# Design review: a minibinder against a tetratricopeptide repeat protein

The target is a tetratricopeptide repeat protein from Enterobacterales.

Target sequence: MKRIVCVIFAILLLSACDSKPSQREIESAANKGDSSAQYELYRLYSTGKATEGKNDDVAIMWLEKAAEENNSNAQYMLGTIYNIGSQGVIKNSQKSAYWLERSVKSGNETALFLTAMNYWYGWGVNKDPVKAYAYLLVAQSFDNEHAKKQDVEFRYAISQEQREEAEEMAVAIKKKHFKK

Starting binder: QDKKKVEKKVKKFKKAIKKKVKEAKENGEDNSDVIDDIYEMKMFINEIDGDDYKEIREDLQEFLKEMLRLIQ

Predicted starting complex, target first:
């Protein structure tokens, strides 16, 4: 009887300890350089769930810190924000392409399709059809349906030599940024 | 007639994206598929070049900002 009561009480305490961290706890971790905590502060301030309410200037500041600390989700999000110009940020194609490709190089497969498109159309970068197709091939290897749909257009717009070069580049990209 | 075809295609795009945003919010799903759709719509904006389509392009750009806001 005593041991059963102790076990039940301990289980209830552990369940309470599984609750989400407070904003103050997240702030402490973020100030110590925890990029996941920095990204969470972005989300709190951008959605109005922060204690102080919604604040896009504070949200973007924390997003930039997380991106600089190589949080690949923060890099992806910052890239999409620069692409359209949202949350008080002025649209900037060069910064958009930069952060999206940084996100790929930090192992974020969700940034592959957007980076391929940037190189194909020269959005914020110089057009590079070989590099664009290489990124598209890597995106396809992660079952990105948008990349699969674009394959025919890219494939038939470049030479066989360029396709072979892109295939080699895709292997190198995947090995360097996605194996680990 | 070409403007009317573009307006019809725009209406289809907007409807499809709105549906995906609603489903993503209700199910807590990953937003990357919707963001890829937004990028495809940016392709379309670049294809509808010229002064006759200025209002359509501006409407689409504002629509994209709103959809991104809803899923962020």
């Amino acid at each position: 009887m005593k041991r059963i009561v102790c076990v039940i009480f301990a289980i209830l305490l552990l369940s309470a300890c599984d609750s989400k961290p407070s904003q103050r706890e997240i702030e402490s971790a973020a100030n110590k350089g925890d990029s996941s905590a920095q990204y969470e502060l972005y989300r709190l301030y951008s959605t109005g769930k922060a204690t102080e309410g919604k604040n896009d200037d504070v949200a973007i500041m924390w997003l930039e810190k997380a991106a600089e600390e190589n949080n690949s989700n923060a890099q992806y999000m910052l890239g999409t924000i620069y692409n359209i110009g949202s949350q008080g940020v002025i649209k900037n194609s060069q910064k958009s392409a930069y952060w999206l490709e940084r996100s790929v190089k930090s192992g974020n497969e969700t940034a592959l399709f957007l980076t391929a498109m940037n190189y194909w159309y020269g959005w914020g970068v110089n057009k590079d059809p070989v590099k664009a197709y290489a990124y598209l091939l890597v995106a396809q290897s992660f079952d990105n349906e948008h990349a699969k749909k674009q394959d025919v257009e890219f494939r038939y717009a470049i030479s066989q030599e360029q396709r072979e070069e892109a295939e080699e580049m895709a292997v190198a990209i995947k090995k360097k940024h996605f194996k680990k | 007639q070409d403007k009317k075809k573009v307006e019809k295609k725009v209406k289809k795009f907007k409807k499809a994206i709105k549906k995906k945003v609603k489903e993503a919010k209700e199910n807590g799903e990953d937003n990357s598929d919707v963001i890829d759709d937004i990028y495809e719509m940016k392709m379309f904006i670049n294809e509808i070049d010229g002064d006759d389509y200025k209002e359509i392009r501006e409407d689409l750009q504002e629509f994209l900002k709103e959809m991104l806001r809803l899923i962020q």

Every structure and binding outcome below was computed, not measured, so experiments could disagree.

## Helix 2 along F113 and H146

The first mutant was built on the starting design, which served as the template, the best design so far. It carried four replacements: D36->T, Y39->E and M43->V on the binder's helix 2, and L68->F on helix 3. D36 had touched the target's F113 and H146 and hydrogen-bonded to N144. Y39 had lain against N83, L114, M117 and W123, with a hydrogen bond to N118. M43 had met M117, Y121 and W123, and L68 had rested on I84. What happened to predicted binding with these four together was that it went down by a large margin, and the template was kept. The model found no reliable placement for this mutant, so its new contacts cannot be read. One likely contributor is the charge that E39 brought to a largely nonpolar part of the target, but the four were never separated.

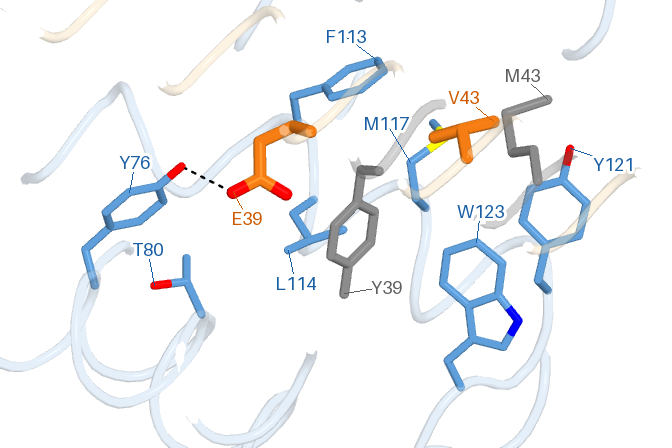
Close-up of Y39->E and M43->V, with the old side chains in gray, the new ones in orange and the target's Y76, T80, F113, L114, M117, Y121 and W123 in blue. Throughout, dashed lines are the polar contacts of just the one model drawn; a bond that most other predictions lack is treated as absent in the text.

The next mutant combined S32->T, D36->E, E40->I and L64->N. In the template, S32 touched the target's T110, E40 lay against F113 and H146, and L64 covered I84; D36 had the contacts already described. The four replacements together were predicted to make no real difference to binding, and the template stayed as it was. T32 still met T110. E36 kept F113, H146 and the hydrogen bond to N144, and added one to H146. I40 held the same two neighbors as E40, while N64 had little left of I84. The likely reading is that mostly conserved contacts gave a mostly unchanged result, though small gains and losses could have canceled.

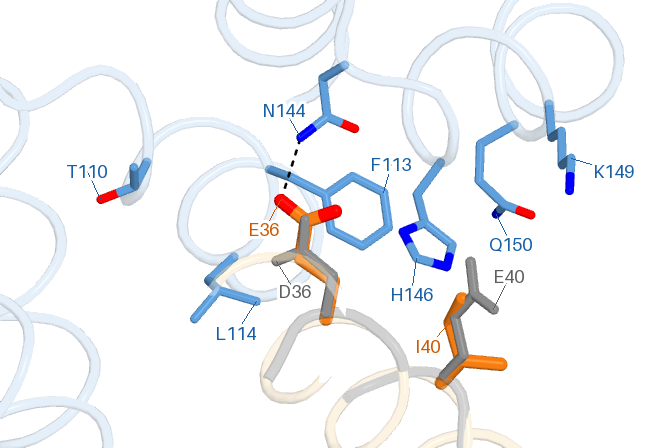
Close-up of D36->E and E40->I, with the target's T110, F113, L114, N144, H146, K149 and Q150.

Next came A16->E, D37->T and E47->D. Only D37 had a steady contact with the target, a hydrogen bond to H146; A16 on helix 1 and E47 at the end of helix 2 had none. The consequence of the trio for complex formation with the target was a predicted gain, of plain size, and this mutant became the template. T37 kept only a slight contact with H146, and E16 and D47 still had none that was steady. Around them, the binder's E40 gained a hydrogen bond to H146, I35 reached L114, and Y39 exchanged its hydrogen bond to N118 for one to N83. K65 came away from I84, and Q72 from M77. These shifts do not show which replacement helped.

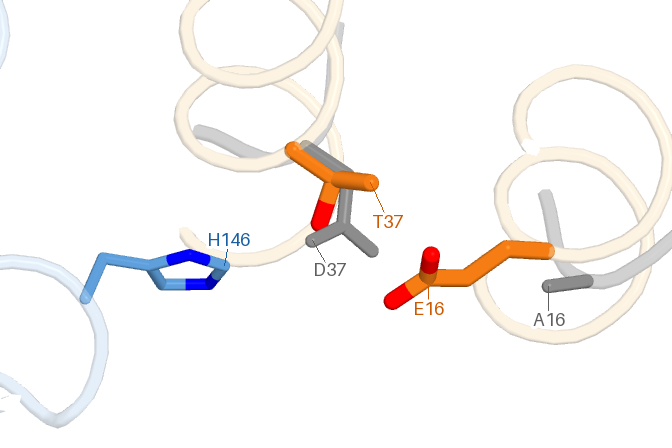
Close-up of D37->T and A16->E, with the target's H146.

On this new template, the following mutant carried D36->Y, K65->E and R69->E. D36 still touched F113 and H146 and hydrogen-bonded to N144. K65 on helix 3 lay against the target's G85 and S86, and R69 formed a salt bridge with the target's D56 while sitting near its K54, a like charge. The mutant was predicted to bind the target far less avidly than the template, which was retained. Y36 kept D36's contacts and added L114 and a hydrogen bond to the backbone of T110, so position 36 offers no obvious explanation. E65 kept only G85, and E69 now sat close to D56, acid beside acid. The whole binder also shifted on the target, and the loss cannot be pinned on one replacement.

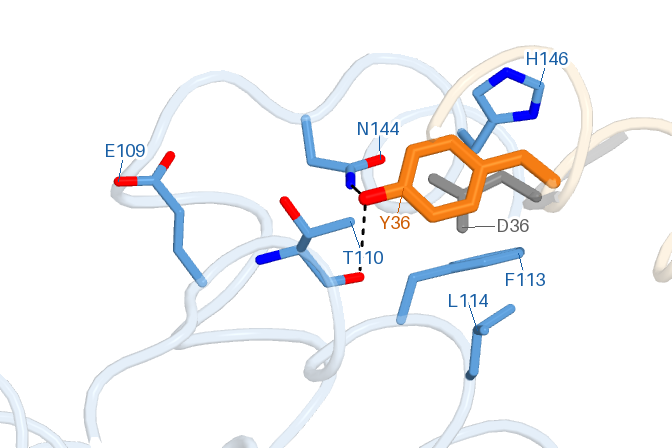
Close-up of D36->Y, with the target's E109, T110, F113, L114, N144 and H146.

## From Y76 to the W123 pocket

A single replacement followed: I35->L. I35, on helix 2, lay against the target's Y76, T80 and L114. The change was predicted to weaken affinity for the target, plainly though not drastically, and I35 stayed in the template. L35 still met Y76 and T80 but no longer L114. Elsewhere the binder's N46 lost a hydrogen bond to W123, while K65 regained I84. Since both side chains are nonpolar and of equal size, the cause was probably shape: leucine's different branching seems to fit this spot less well.

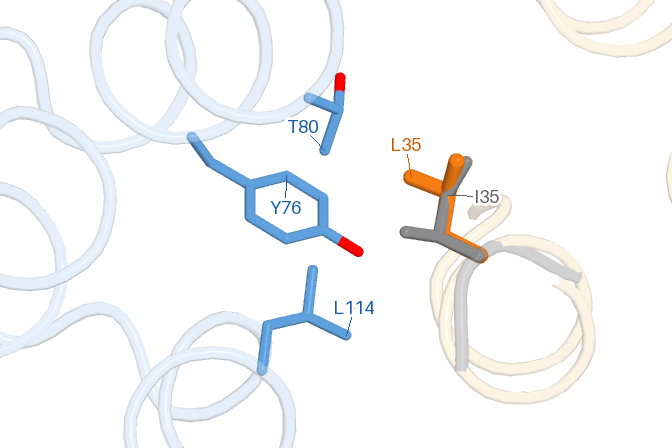
Close-up of I35->L, with the target's Y76, T80 and L114.

The next mutant had four replacements: D33->A, D36->R, K42->Y and K65->R. D33 hydrogen-bonded to the target's H146, and D36 had its usual contacts with F113, H146 and N144. K42 touched N83 and W123, with the like charge of K91 nearby, and K65 lay against G85 and S86. With all four introduced, the predicted affinity of the binder for the target fell sharply, and the template did not change. No dependable placement emerged, so there are no new contacts to compare. The removal of two acids from the neighborhood of H146 and N144 may have contributed, but nothing here isolates it.

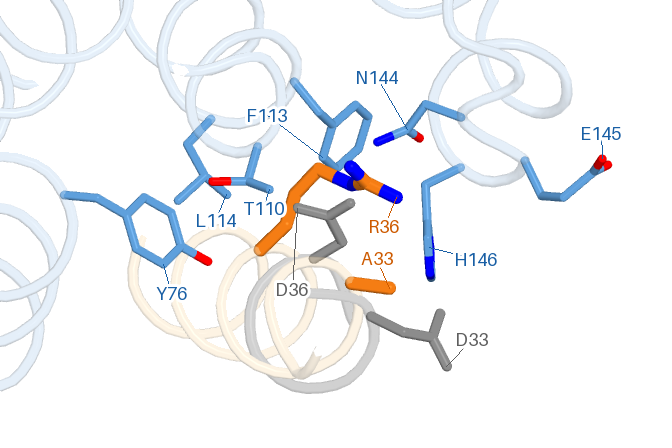
Close-up of D36->R and D33->A, with the variant laid onto the earlier design's pose and the target's Y76, T110, F113, L114, N144, E145 and H146.

Position 39 was then changed alone, by Y39->R. In the template, Y39 hydrogen-bonded to the target's N83 and lay against N83, L114, M117 and W123. What happened to predicted binding with this replacement was that it went down steeply, so Y39 remained. The model could not place the mutant reliably. The likely reason is that arginine's positive charge is poorly suited to a site lined mainly by L114, M117 and W123.

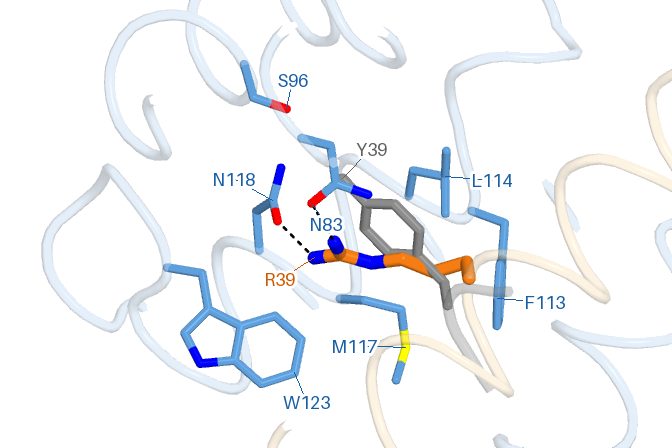
Close-up of Y39->R, with the target's N83, S96, F113, L114, M117, N118 and W123.

The same position was also tried with Y39->I, again as the only replacement and starting from the same tyrosine contacts. Y39->I was predicted to improve binding by a large margin, and the mutant became the template. I39 met F113, L114 and M117, giving up N83 and W123. The binder's K42 now hydrogen-bonded to the backbone of N83, and the backbone of D33 to H146. Other contacts were lost: I35 left L114, N46 its hydrogen bond to W123, and Q61 its hydrogen bond to the backbone of I84. A plausible reason is that a compact, wholly nonpolar side chain suits the nonpolar residues here better than tyrosine, with its polar hydroxyl.

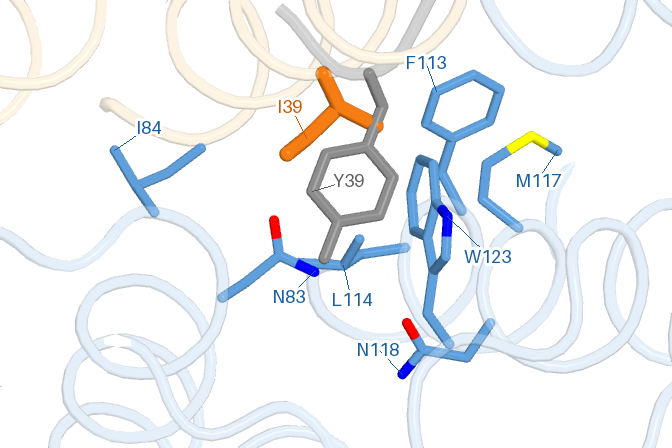
Close-up of Y39->I, with the target's N83, I84, F113, L114, M117, N118 and W123.

## The H146 face and the M117 contact

With I39 in the template, the next mutant carried S32->H, T37->Y and E40->W. S32 touched the target's T110, and T37 made only slight contact with H146. E40 lay against F113 and H146, hydrogen-bonded to H146 and formed a salt bridge with K149. The consequence of the three for complex formation was a large predicted loss, and the template was kept. H32 met Y76 and T110, and Y37 lay against H146. W40 touched F113, M117 and Q150, but had neither the hydrogen bond nor the salt bridge. D36 also gave up N144 and F113 for a hydrogen bond to Y76. The loss of E40's charge beside K149 is a likely part of the cause, though the three changes were not separated.

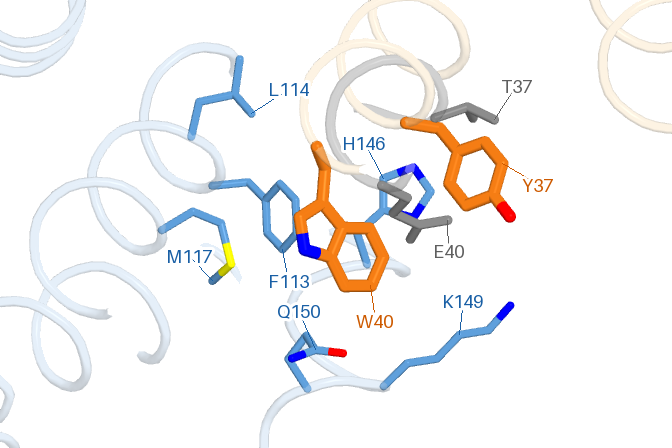
Close-up of E40->W and T37->Y, with the target's F113, L114, M117, H146, K149 and Q150.

D36->F was then tried alone. D36 lay against the target's F113 and H146 and hydrogen-bonded to N144. The D36->F variant was predicted to bind the target less avidly than the template, by a plain margin, so D36 stayed. F36 met T110, F113, N144 and H146. In exchange, S32 lost T110, and the backbone of D33 lost its hydrogen bond to H146. Phenylalanine's side chain cannot hydrogen-bond to N144 as D36 did, which probably outweighed the added contact in this template.

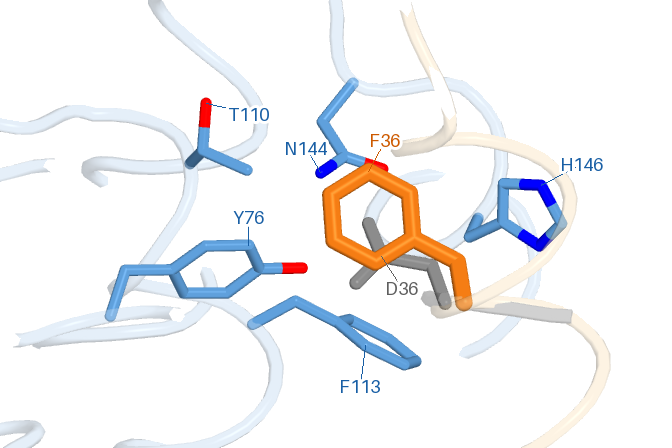
Close-up of D36->F, with the target's Y76, T110, F113, N144 and H146.

Another single replacement was M43->F. M43 touched the target's F113, M117, Y121 and Q150. The change was predicted to weaken affinity for the target severely, and M43 was retained. F43 kept M117 and Y121 and gained W123, but lost F113 and Q150. Elsewhere, I39 moved from F113 toward N83 and I84, L64 left I84, and L68 left T80. The rigid aromatic ring may have fitted less well than methionine's flexible chain, though the contacts alone hardly account for so large a loss.

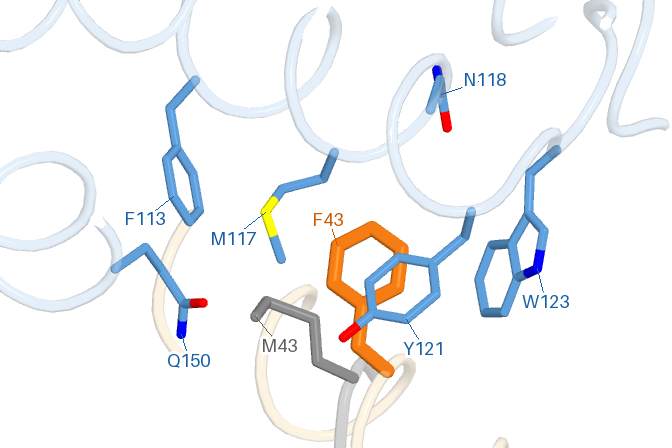
Close-up of M43->F, with the target's F113, M117, N118, Y121, W123 and Q150.

## The helix 3 end near S46 and Q87

The next mutant combined D36->F with three replacements toward the binder's C-terminus: L64->M, R69->D and Q72->L. D36 had the contacts just described, and L64 lay on the target's I84. R69 touched the target's K54 and Q87 and formed a salt bridge with D56. Q72 hydrogen-bonded to Y42 and rested on Q87. With the four introduced, the predicted affinity of the binder for the target rose by a plain margin, and all four entered the template. F36 met T110, F113, L114 and H146, and M64 stayed on I84. D69 hydrogen-bonded to S86 and to the backbone of Q87. L72 reached M77, I81 and Q87, and its backbone hydrogen-bonded to S46. Since D36->F alone had been predicted to cost binding in the same template, the gain probably depended on the helix 3 end, whose nonpolar L72 suits M77 and I81. Which replacement mattered most is unresolved.

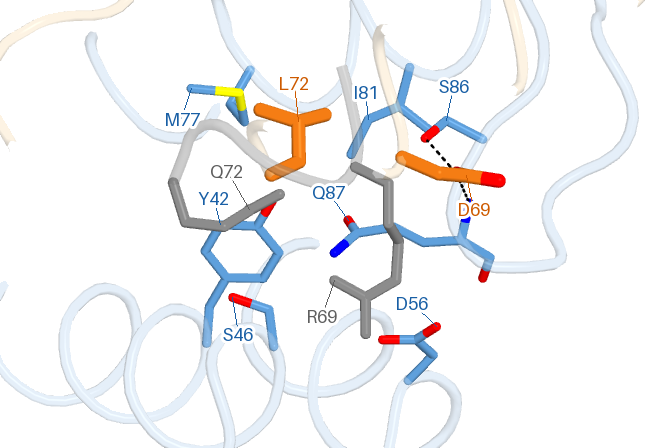
Close-up of Q72->L and R69->D, with the target's Y42, S46, D56, M77, I81, S86 and Q87.

The following mutant carried S32->D, N46->T and K65->Q. S32 made slight contact with the target's Y76 and T110, N46 touched Y121, and K65 only grazed I84 and G85. What happened to predicted binding was that it stayed put, and the template was unchanged. D32 met T110, T46 kept Y121 and added a hydrogen bond to W123, and Q65 hydrogen-bonded to the backbone of I84. M43 also reached W123, while I35 lost Y76. The extra polar contacts brought no visible net benefit.

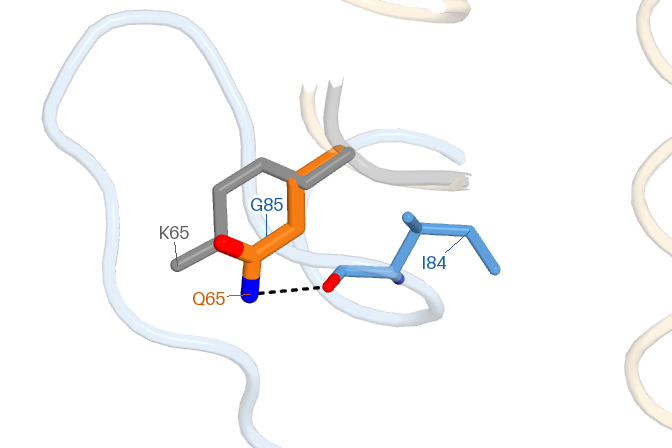
Close-up of K65->Q, with the target's I84 and G85.

Three nonpolar exchanges came next: I39->M, L68->F and L72->F. I39 lay against the target's I84, F113, L114 and W123, L68 against T80, I84 and S86, and L72 had the contacts it had gained on entering the template. The trio was predicted to impair binding badly, and the template was kept. M39 touched only N83 and L114. F68 held its neighbors and added I81. F72 kept M77 but lost I81, and its backbone hydrogen bond moved from S46 to Q87. M64 and I38 also came off I84. All three new side chains are nonpolar, so polarity is not the issue; fit probably is, although no single change can be blamed.

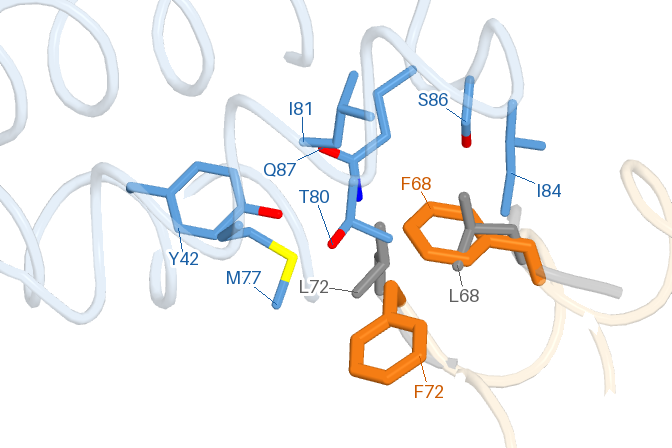
Close-up of L72->F and L68->F, with the target's Y42, M77, T80, I81, I84, S86 and Q87.

## H146, Y121 and the I84 edge

The next mutant joined K20->R on helix 1 with T37->V and E40->H on helix 2. K20 and T37 each made only slight contact with the target's H146, while E40 touched and hydrogen-bonded to H146 and formed a salt bridge with K149. The consequence for complex formation was a predicted loss of plain size, and the template stayed. R20 had no steady contact, and V37 still grazed H146. H40 kept its hold on H146 but not the salt bridge, which probably contributed, since histidine cannot supply glutamate's negative charge beside K149. F36 also left L114, I38 left I84, and I39 left F113.

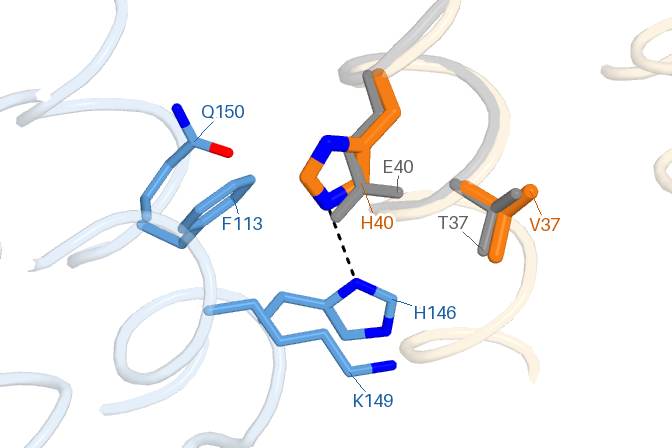
Close-up of E40->H and T37->V, with the target's F113, H146, K149 and Q150.

M43->W was then tested alone. M43 touched the target's M117, Y121 and Q150. The M43->W variant was predicted to bind the target far less avidly than the template, and M43 stayed in place. W43 kept all three neighbors and added F113, so its own contacts do not explain the drop. Around it, I35 lost Y76, I38 lost I84 and I39 lost F113. The larger aromatic side chain may have disturbed the surrounding fit.

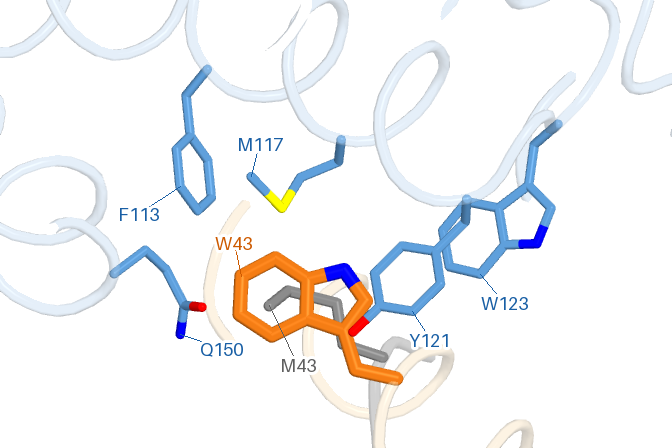
Close-up of M43->W, with the target's F113, M117, Y121, W123 and Q150.

Four replacements made up the next mutant: F36->L, I38->Q, M64->I and K65->V. F36 lay against the target's T110, F113, L114 and H146. I38 and M64 both touched I84, and K65 only grazed I84 and G85. The group was predicted to weaken affinity for the target drastically, and the template was kept. The model gave no dependable placement. Polar Q38 in place of a nonpolar contact with I84 is one possible contributor among the four.

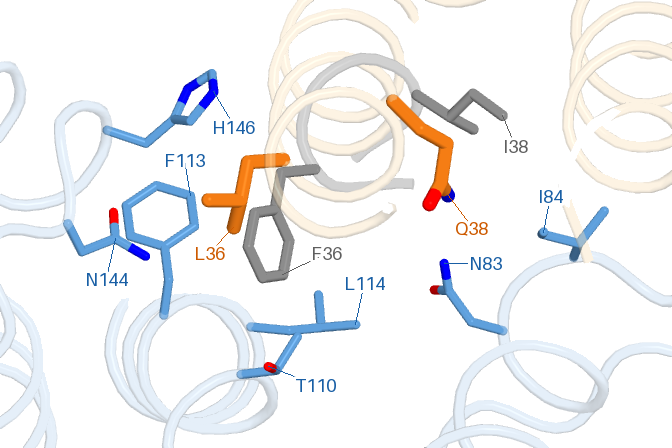
Close-up of F36->L and I38->Q, with the target's N83, I84, T110, F113, L114, N144 and H146.

K65->Q was also made alone. K65 had only slight contact with the target's I84 and G85. With K65->Q introduced, the predicted affinity of the binder for the target held steady, and K65 was kept. Q65 rested more firmly on the same two residues. This edge position probably contributes little, so swapping one polar side chain for another hardly matters.

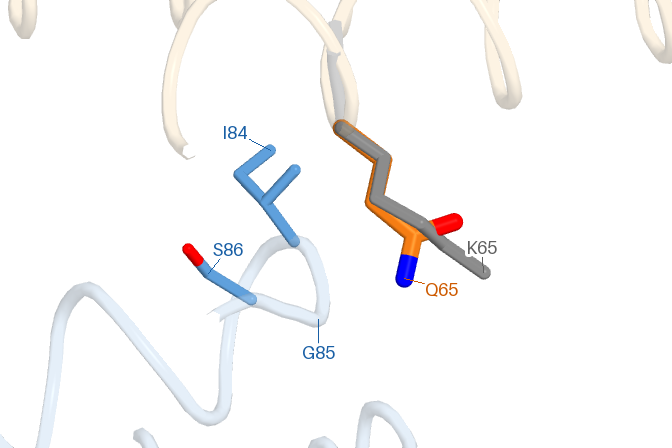
Close-up of K65->Q, with the target's I84, G85 and S86.

## The resulting design

The best design overall was therefore the mutant that brought in F36, M64, D69 and L72, on top of E16, T37, D47 and I39 from earlier steps. Its predicted binding was far better than that of the starting design.

Final binder: QDKKKVEKKVKKFKKEIKKKVKEAKENGEDNSDVIFTIIEMKMFINDIDGDDYKEIREDLQEFMKEMLDLIL

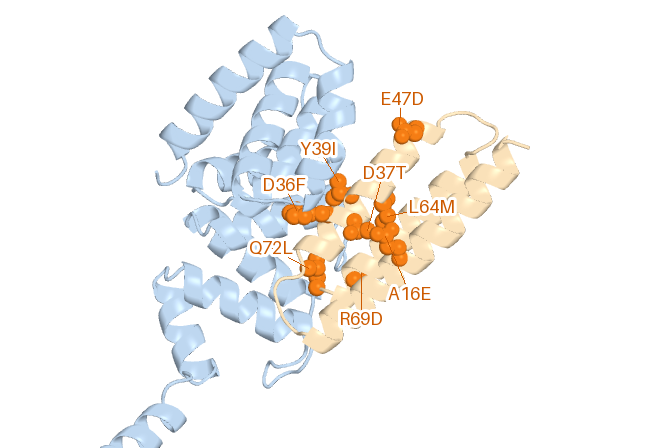
The whole final complex, with the target in pale blue, the binder in pale orange and the side chains that differ from the start as orange spheres.

## What this target wants from a binder

The predictions favor a nonpolar core on helix 2. Position 39 was the clearest lever: isoleucine beat tyrosine by a wide predicted margin, and arginine was strongly disfavored. Charge should be kept away from the target's L114 and M117. Position 43 favors methionine against M117 and Y121, since phenylalanine and tryptophan were each predicted to be much worse there as single changes. Position 35 favors isoleucine over leucine beside Y76 and T80.

Around this core, the predictions favor polar anchors. Glutamate at 40 can pair with the target's K149 and hydrogen-bond to H146. Tryptophan and histidine there appeared only in losing groups, and isoleucine was tolerated in an early neutral one, so the preference is likely but not proven. D33 also reaches H146, but its value was never isolated.

Position 36 depends on context. Phenylalanine replaced aspartate at a predicted cost when alone, yet belonged to the group that gave the final design. It is best judged together with the helix 3 end.

There, the predictions favor M64 on I84, D69 near S86 and Q87, and a nonpolar L72 against M77 and I81, though these were tested only as a set. Phenylalanine at 68 appeared only in losing groups, so leucine is the safer choice. Position 65 accepts lysine or glutamine about equally and is a poor place to look for large gains.

The broader lesson is that more contacts did not guarantee better predicted binding: W43 touched more of the target than M43 and still fared far worse. Fit and matching polarity look like better guides than side-chain size.